Side-chain changes in a minibinder against a HEPN domain-containing protein

The site on this HEPN domain-containing protein is a mostly helical surface where exposed leucines and an isoleucine lie among lysines, aspartates and other polar groups. A binder has to cover the greasy parts while compensating any polar group it takes out of water. All structures and binding effects here come from calculation rather than experiment.

Target sequence: MNRQDFQELALTRLQDAKVLLDNHQYSGAYYLSGYVIECALKACIAKKTQQYDFPDLKSVRKIYTHDLKELAQLAGYDILEQLELTYKAQWLIIKVWSEESRYKKYNQKEAHDIYSAITDPNHGVLQWLQQHW

Starting binder: SKKLEEELKEIFELSKKDPELKELMDRAYQNFDYESLRKFLKKKGYNFTVGIVRIVVRFIYYRLAQ

Folding the sequences together gives this model.
């Protein structure tokens, strides 16, 4: 998969999560919301890798992780931790997501919090990543 | 950003002493009633948008209150 594929997949997962959220499928909405950011971060990493003459093999292998903190580090570590308080507060909600969420139940508040932290029109993490992907 | 962080800490400490503020923060956090909290905070001298109120509540609950 290339940079553009990850960008398109991020937007597809966002639409999927919205459909699930609007239909009160909160666990599914939460689960797919995390993949929006995973894909967006992988697009950022793909862009960064294109800027190097010789890609690091360990970094290429780590892109297969689902850990959003590791992916953020690969994309430019501290980017989200160094942001204005507004984006930092949203990242606190998002960064604890993992693919293990597929085995858990989530309520309306949890699904709403992660989805809105991603999509907030003024301080959403996806909005910020799209400026860099 | 330094001013907002200081205001966040002030609001957190106020919520320990003011049951009405604590209740409004809990309702915003649990039930998304940010507008009631925004109006209350405006009376206390904090002129926040609803989006900033949401950020304030989220940072307090996810970072400061643990």
């Amino acid at each position: 998969m290339n940079r553009q594929d990850f960008q398109e997949l991020a937007l597809t997962r966002l639409q999927d999560a919205k459909v699930l959220l609007d239909n009160h499928q909160y666990s599914g909405a939460y689960y797919l919301s995390g993949y929006v950011i995973e894909c967006a971060l992988k697009a950022c990493i793909a862009k960064k890798t294109q800027q190097y003459d010789f890609p690091d093999l360990k970094s290429v292998r780590k892109i297969y992780t689902h850990d959003l903190k590791e992916l953020a580090q690969l994309a430019g570590y501290d980017i989200l931790e160094q942001l204005e308080l507004t984006y930092k507060a949203q990242w606190l909600i998002i960064k604890v997501w993992s693919e293990e969420s597929r085995y858990k139940k989530y309520n309306q508040k949890e699904a709403h919090d992660i989805y809105s932290a991603i999509t907030d029109p003024n301080h959403g993490v996806l909005q910020w990543l799209q400026q860099h992907w | 950003s330094k001013k907002l962080e200081e205001e966040l800490k002030e609001i957190f400490e106020l919520s320990k002493k003011d049951p009405e503020l604590k209740e409004l923060m809990d309702r915003a956090y649990q039930n998304f009633d940010y507008e009631s909290l925004r109006k209350f905070l405006k009376k206390k001298g904090y002129n926040f948008t609803v989006g900033i109120v949401r950020i304030v509540v989220r940072f307090i609950y996810y970072r400061l209150a643990q």

The binder has 66 residues, so any higher residue number belongs to the target. Each trial alters the template, meaning the best design so far, and is judged against it.

The first trial puts phenylalanine in place of Tyr62, on the binder's fourth helix, which rests against the target's Leu92 and Ile93 and hydrogen-bonds to Asp113. When you make this change, predicted affinity falls. The variant cannot be placed reliably, but only the hydroxyl is missing, so its bond to Asp113 probably matters.

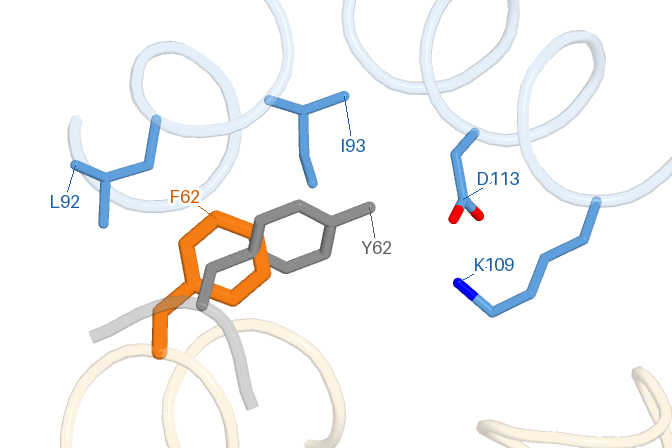
Phenylalanine (orange) in place of Tyr62 (gray), with target residues Leu92, Ile93, Lys109 and Asp113 in blue. These views use one predicted model apiece and draw its polar contacts as dashes; the text goes by what most predictions agree on, which may be fewer bonds.

Next comes serine in place of Gln30, a second-helix residue lying against the target's Lys109. In the computational screen, binding is predicted to stay about the same, and the template stands. The variant's geometry is uncertain, though the glutamine seems to contribute little.

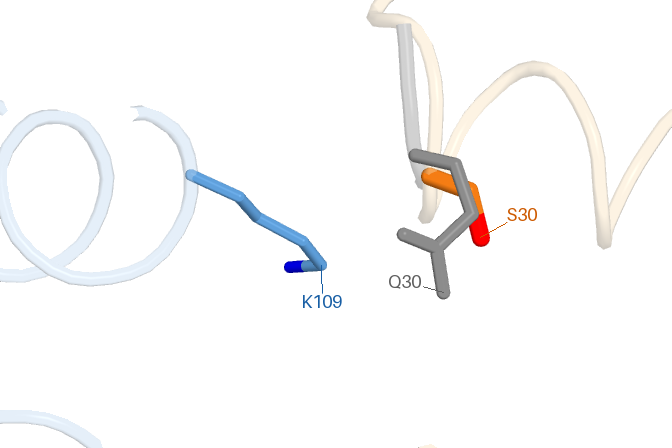
Serine in place of Gln30, beside target Lys109.

On the fourth helix, tyrosine goes in place of Phe59, which covers Leu85, Ala89 and Leu92. Given this change, the variant is expected to surpass the template in binding, and it becomes the new template. Tyrosine touches the same residues, so the contacts do not explain the gain.

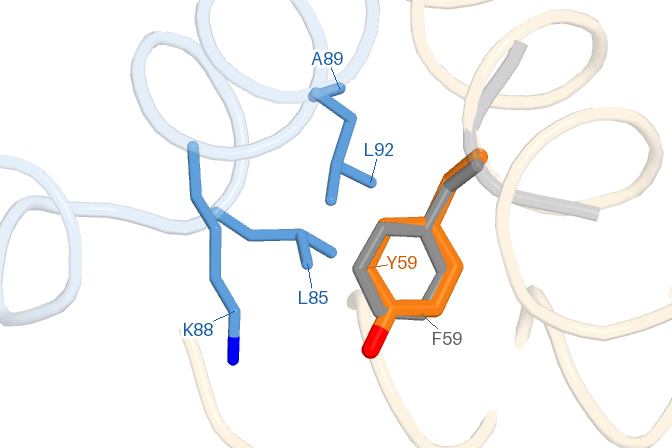
Tyrosine in place of Phe59, with target Leu85, Lys88, Ala89 and Leu92.

The next trial puts methionine in place of Ile55 and asparagine in place of Arg58, both on that helix. Ile55 sits against Thr86, Ala89 and Gln90; Arg58 hydrogen-bonds to Gln90 and Ser116, leans on Ile93 and forms a salt bridge with Asp113. When you make both changes, computed affinity drops sharply. No dependable arrangement emerges. Asparagine could hardly span the arginine's network, but methionine may share the blame.

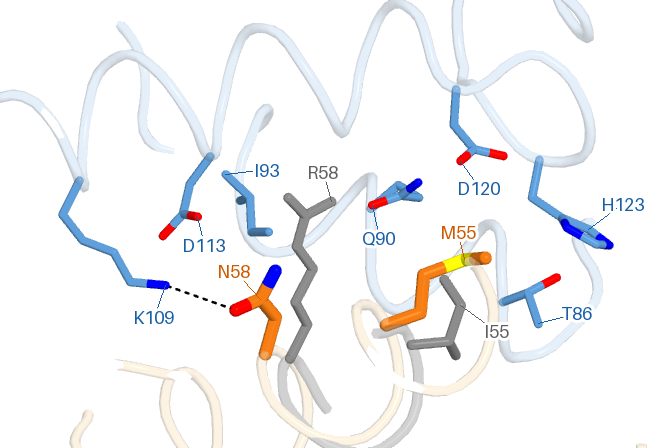
Methionine and asparagine in place of Ile55 and Arg58, with target residues including Thr86, Gln90, Ile93 and Asp113.

Another pairing is phenylalanine in place of Gln30, beside Lys109, and glutamine in place of Tyr62, which contacts Leu92, Ile93 and Asp113. The screen predicts much weaker binding. The complex is too uncertain to read; losing the tyrosine ring is a plausible cause, though the changes cannot be separated.

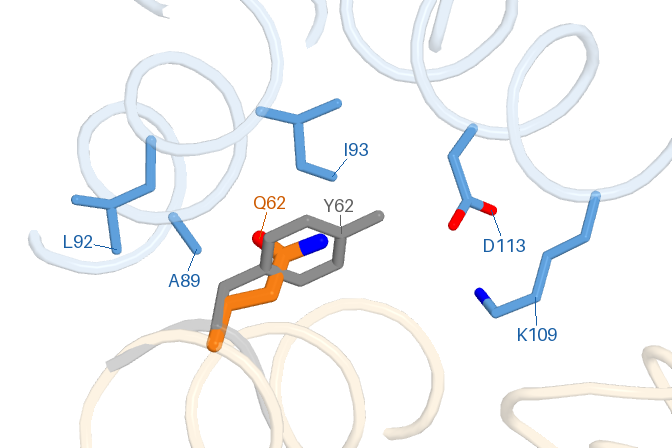
Glutamine in place of Tyr62, overlaid on the earlier design's pose, with target Leu92, Ile93 and Asp113.

On the first helix, arginine goes in place of Glu5, which grazes Leu85, and tyrosine in place of Leu8, which presses against it. This variant is expected to fall short of the template. Tyr8 still meets Leu85, Arg5 brushes Leu83, and the binder's Arg63 no longer lies near the similarly charged Lys95. Extra bulk or the charge reversal may outweigh that relief.

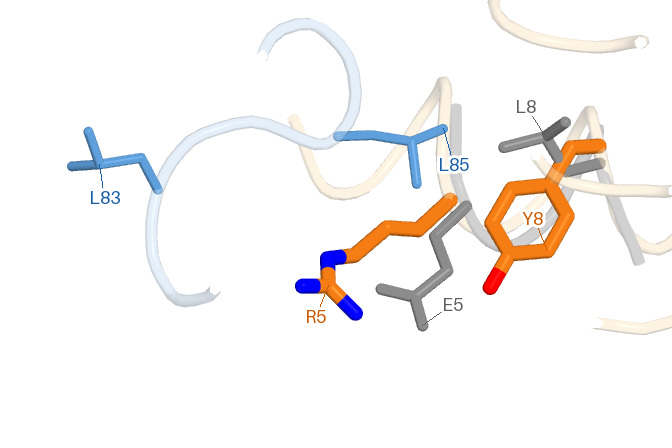
Arginine and tyrosine in place of Glu5 and Leu8, with target Leu83 and Leu85.

Now take alanine in place of Arg58, the residue linking Gln90, Ile93, Asp113 and Ser116. When you put this in alone, predicted affinity falls steeply. There is no trustworthy structure, but a methyl group can supply neither salt bridge nor hydrogen bonds, which likely explains the loss.

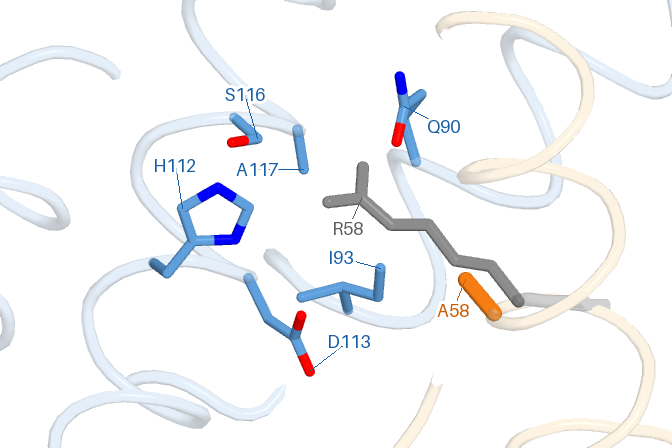
Alanine in place of Arg58, with target Gln90, Ile93, Asp113 and Ser116.

Lysine in place of that same Arg58 is then combined with aspartate in place of Phe32, a loop residue resting on Lys109 and His112. In the screen, the pair is predicted to weaken binding. The binder's placement is unresolved. Lysine keeps the charge without arginine's spread of hydrogen-bond donors, and aspartate removes a ring, so either could be responsible.

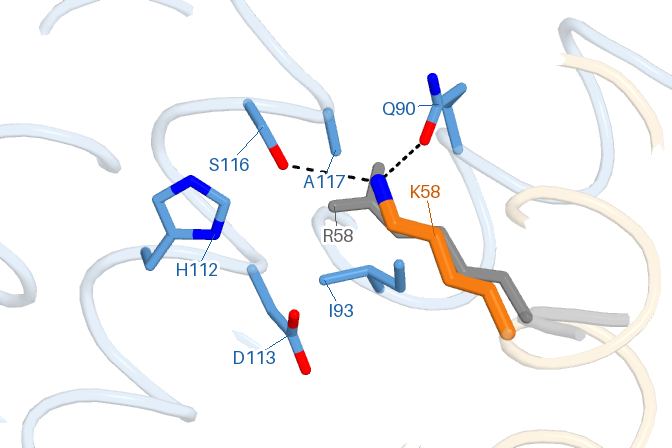
Lysine in place of Arg58, with target Gln90, Ile93, Asp113 and Ser116.

A single change follows, lysine in place of Phe32, the ring against Lys109 and His112. The variant is expected to bind far less well than the template. Its contacts cannot be assigned, but trading a flat packing surface for a positive charge near the target's Lys109 is plausibly unfavorable.

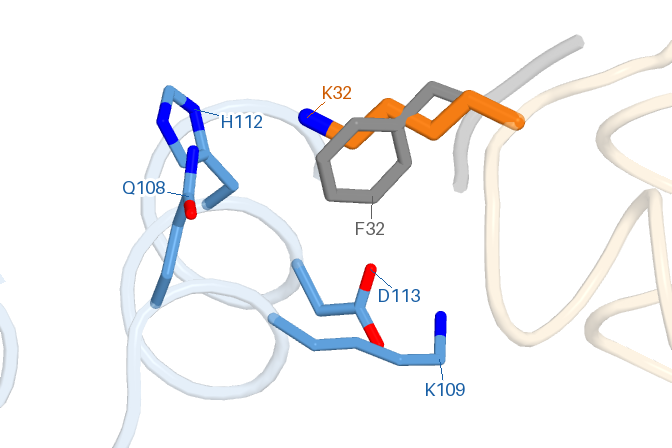
Lysine in place of Phe32, with target Gln108, Lys109, His112 and Asp113.

Aspartate then goes in place of Gln30, another neighbor of Lys109. When you introduce it, modelled affinity roughly holds, and the template keeps glutamine. The aspartate only skims Lys109, apparently gaining little from the opposite charge. As with serine, the position looks tolerant.

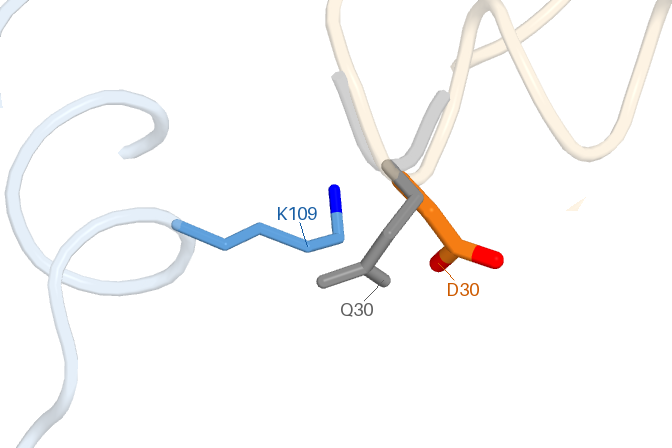
Aspartate in place of Gln30, beside target Lys109.

Back on the first helix, alanine goes in place of Leu8, which lies against Leu85. The screen predicts stronger binding, and the change is carried forward. Ala8 hardly reaches Leu85, but the binder's Glu5 and Ile55 now settle against it, and Glu5 forms a salt bridge with Lys88, while Tyr59 leaves Ala89. The smaller residue seems to let its neighbors seat better.

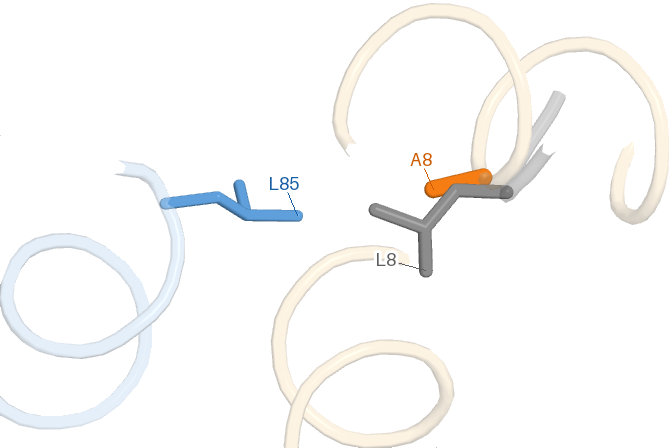
Alanine in place of Leu8, beside target Leu85.

Next is asparagine in place of Ile55, now nestled among Leu85, Thr86, Ala89 and Gln90. Given this change, binding is expected to fall below the template's. Asn55 keeps Thr86 and hydrogen-bonds to Gln90 but loses Leu85 and Ala89, and the binder's Arg63 comes near the positive Lys88. The hydrogen bond apparently does not repay the lost nonpolar contact.

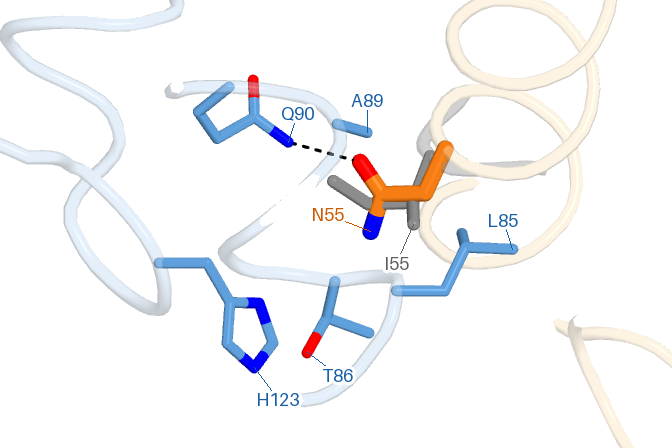
Asparagine in place of Ile55, with target Leu85, Thr86, Ala89 and Gln90.

Tyrosine in place of Phe32 comes together with glycine in place of Arg63. Phe32 rests on Lys109 and His112, while Arg63, on the fourth helix, touches Leu92, pairs with Glu81 and sits near Lys95. When you make both changes, predicted affinity rises greatly, and this variant becomes the template. Tyr32 keeps His112 and gives up Lys109 while gaining a hydrogen bond to Asp113; Gly63 scarcely meets Leu92. The new bond may help, as may relief from crowding or repulsion at 63, but the trial does not separate them.

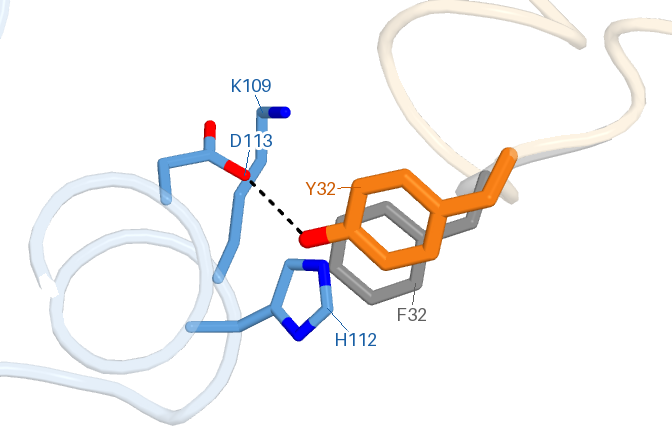
Tyrosine in place of Phe32, with target Lys109, His112 and Asp113.

Isoleucine then goes in place of Gly63, which makes only glancing contact with Leu92. In the screen, it is predicted to weaken binding severely. Ile63 does lie against Leu92, but Glu5 comes off Leu85, Ile55 comes off Ala89 and Tyr32 loses its bond to Asp113. A branched side chain here probably shifts the whole binder.

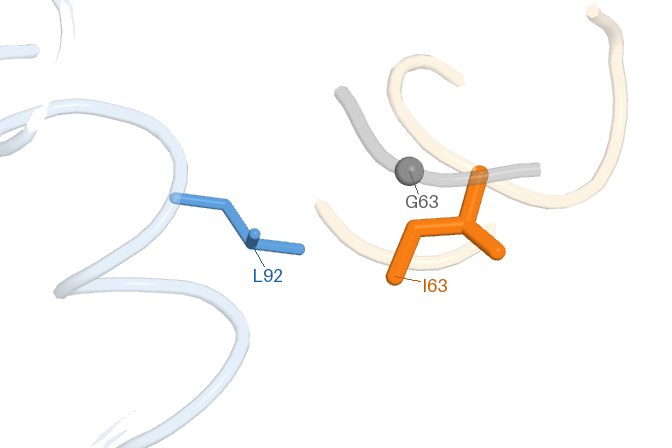
Isoleucine in place of Gly63, beside target Leu92.

The following trial puts aspartate in place of Glu5, which contacts Leu85 and pairs with Lys88, and alanine in place of Tyr29, a second-helix residue that lies along Lys109 and shares a backbone hydrogen bond with it. The variant is expected to fall far short of the template. Both shorter residues retain only marginal contact, and Tyr32 and Ile55 again lose their links to Asp113 and Ala89. Lost reach at either position could account for it.

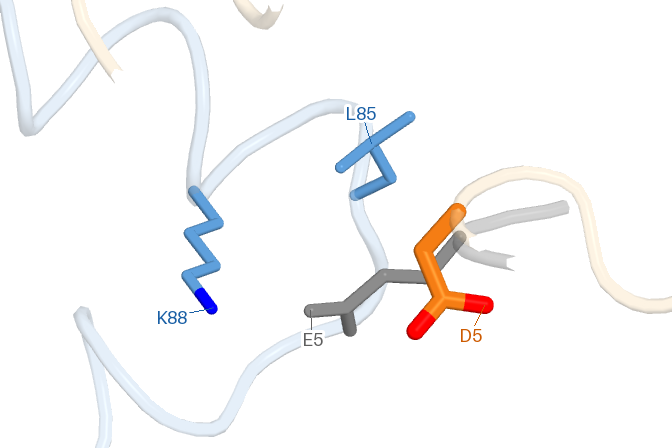
Aspartate in place of Glu5, with target Leu85 and Lys88.

Consider glycine in place of Tyr59, which now covers Leu85, Lys88 and Leu92, with glutamate in place of Tyr62, which lies on Ile93 and bonds to Asp113. When you put both in, computed affinity plunges. No convincing complex results. Removing both rings and bringing an acid toward Asp113 could each contribute.

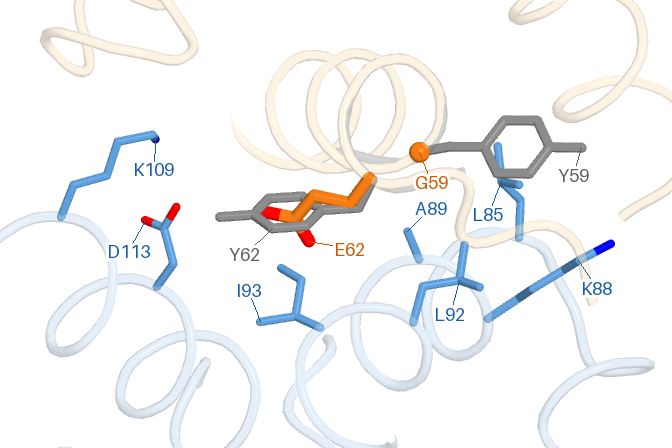
Glycine and glutamate in place of Tyr59 and Tyr62, overlaid on the earlier design's pose, with target Leu85, Leu92, Ile93 and Asp113.

Arginine goes in place of Tyr29, the ring alongside Lys109. The screen predicts a large loss of binding. Arg29 gains a salt bridge to Asp113, but holds its charge close to Lys109 and loses the backbone hydrogen bond. Tyr32 no longer bonds to Asp113, and Ile55 leaves Ala89. Repulsion and competition for the aspartate likely outweigh the new pairing.

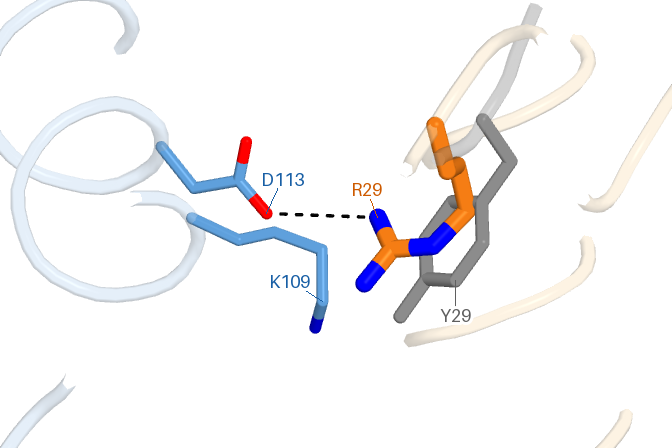
Arginine in place of Tyr29, with target Lys109 and Asp113.

Glycine goes in place of Tyr62, the partner of Ile93 and Asp113. Given this change, the variant is expected to trail the template badly. Gly62 merely grazes Leu92, and Tyr59 loses its hold on that leucine, suggesting that the ring at 62 also helps position its neighbor.

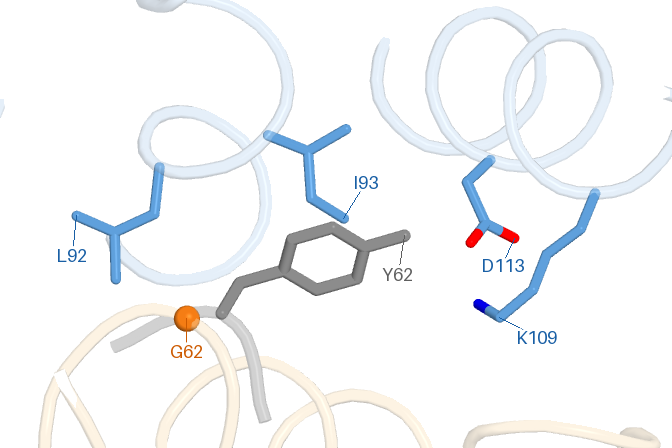
Glycine in place of Tyr62, with target Leu92, Ile93, Lys109 and Asp113.

The best design of the series has alanine in place of Leu8, tyrosine in place of both Phe32 and Phe59, and glycine in place of Arg63. It is predicted to bind far better than the start, and its interface is modelled with confidence.

Final binder: SKKLEEEAKEIFELSKKDPELKELMDRAYQNYDYESLRKFLKKKGYNFTVGIVRIVVRYIYYGLAQ

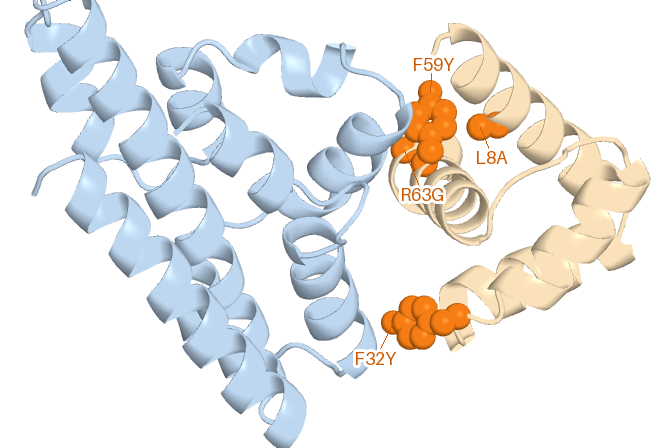
The final complex, with the target pale blue, the binder pale orange and side chains that differ from the start as orange spheres.

For this target, the predictions favor a binder helix that lays Ile55, Tyr59 and Tyr62 across the surface from Leu85 to Ile93, while Arg58, Tyr62 and the loop's Tyr32 converge on the target's Asp113. Position 55 appears to need nonpolar bulk, 58 arginine's charge and hydrogen bonds, and 32, 59 and 62 aromatic rings. At the edges, the favored design keeps Tyr29 against Lys109 and Glu5 paired with Lys88; Arg54 also pairs with Asp120, though no trial tests it. Small residues are preferred at 8 and apparently at 63, while 30 accepts several polar ones. The predictions argue against positive charge beside Lys109, against stripping the interface of its rings, and against gaining one local contact at the expense of how the rest of the binder sits.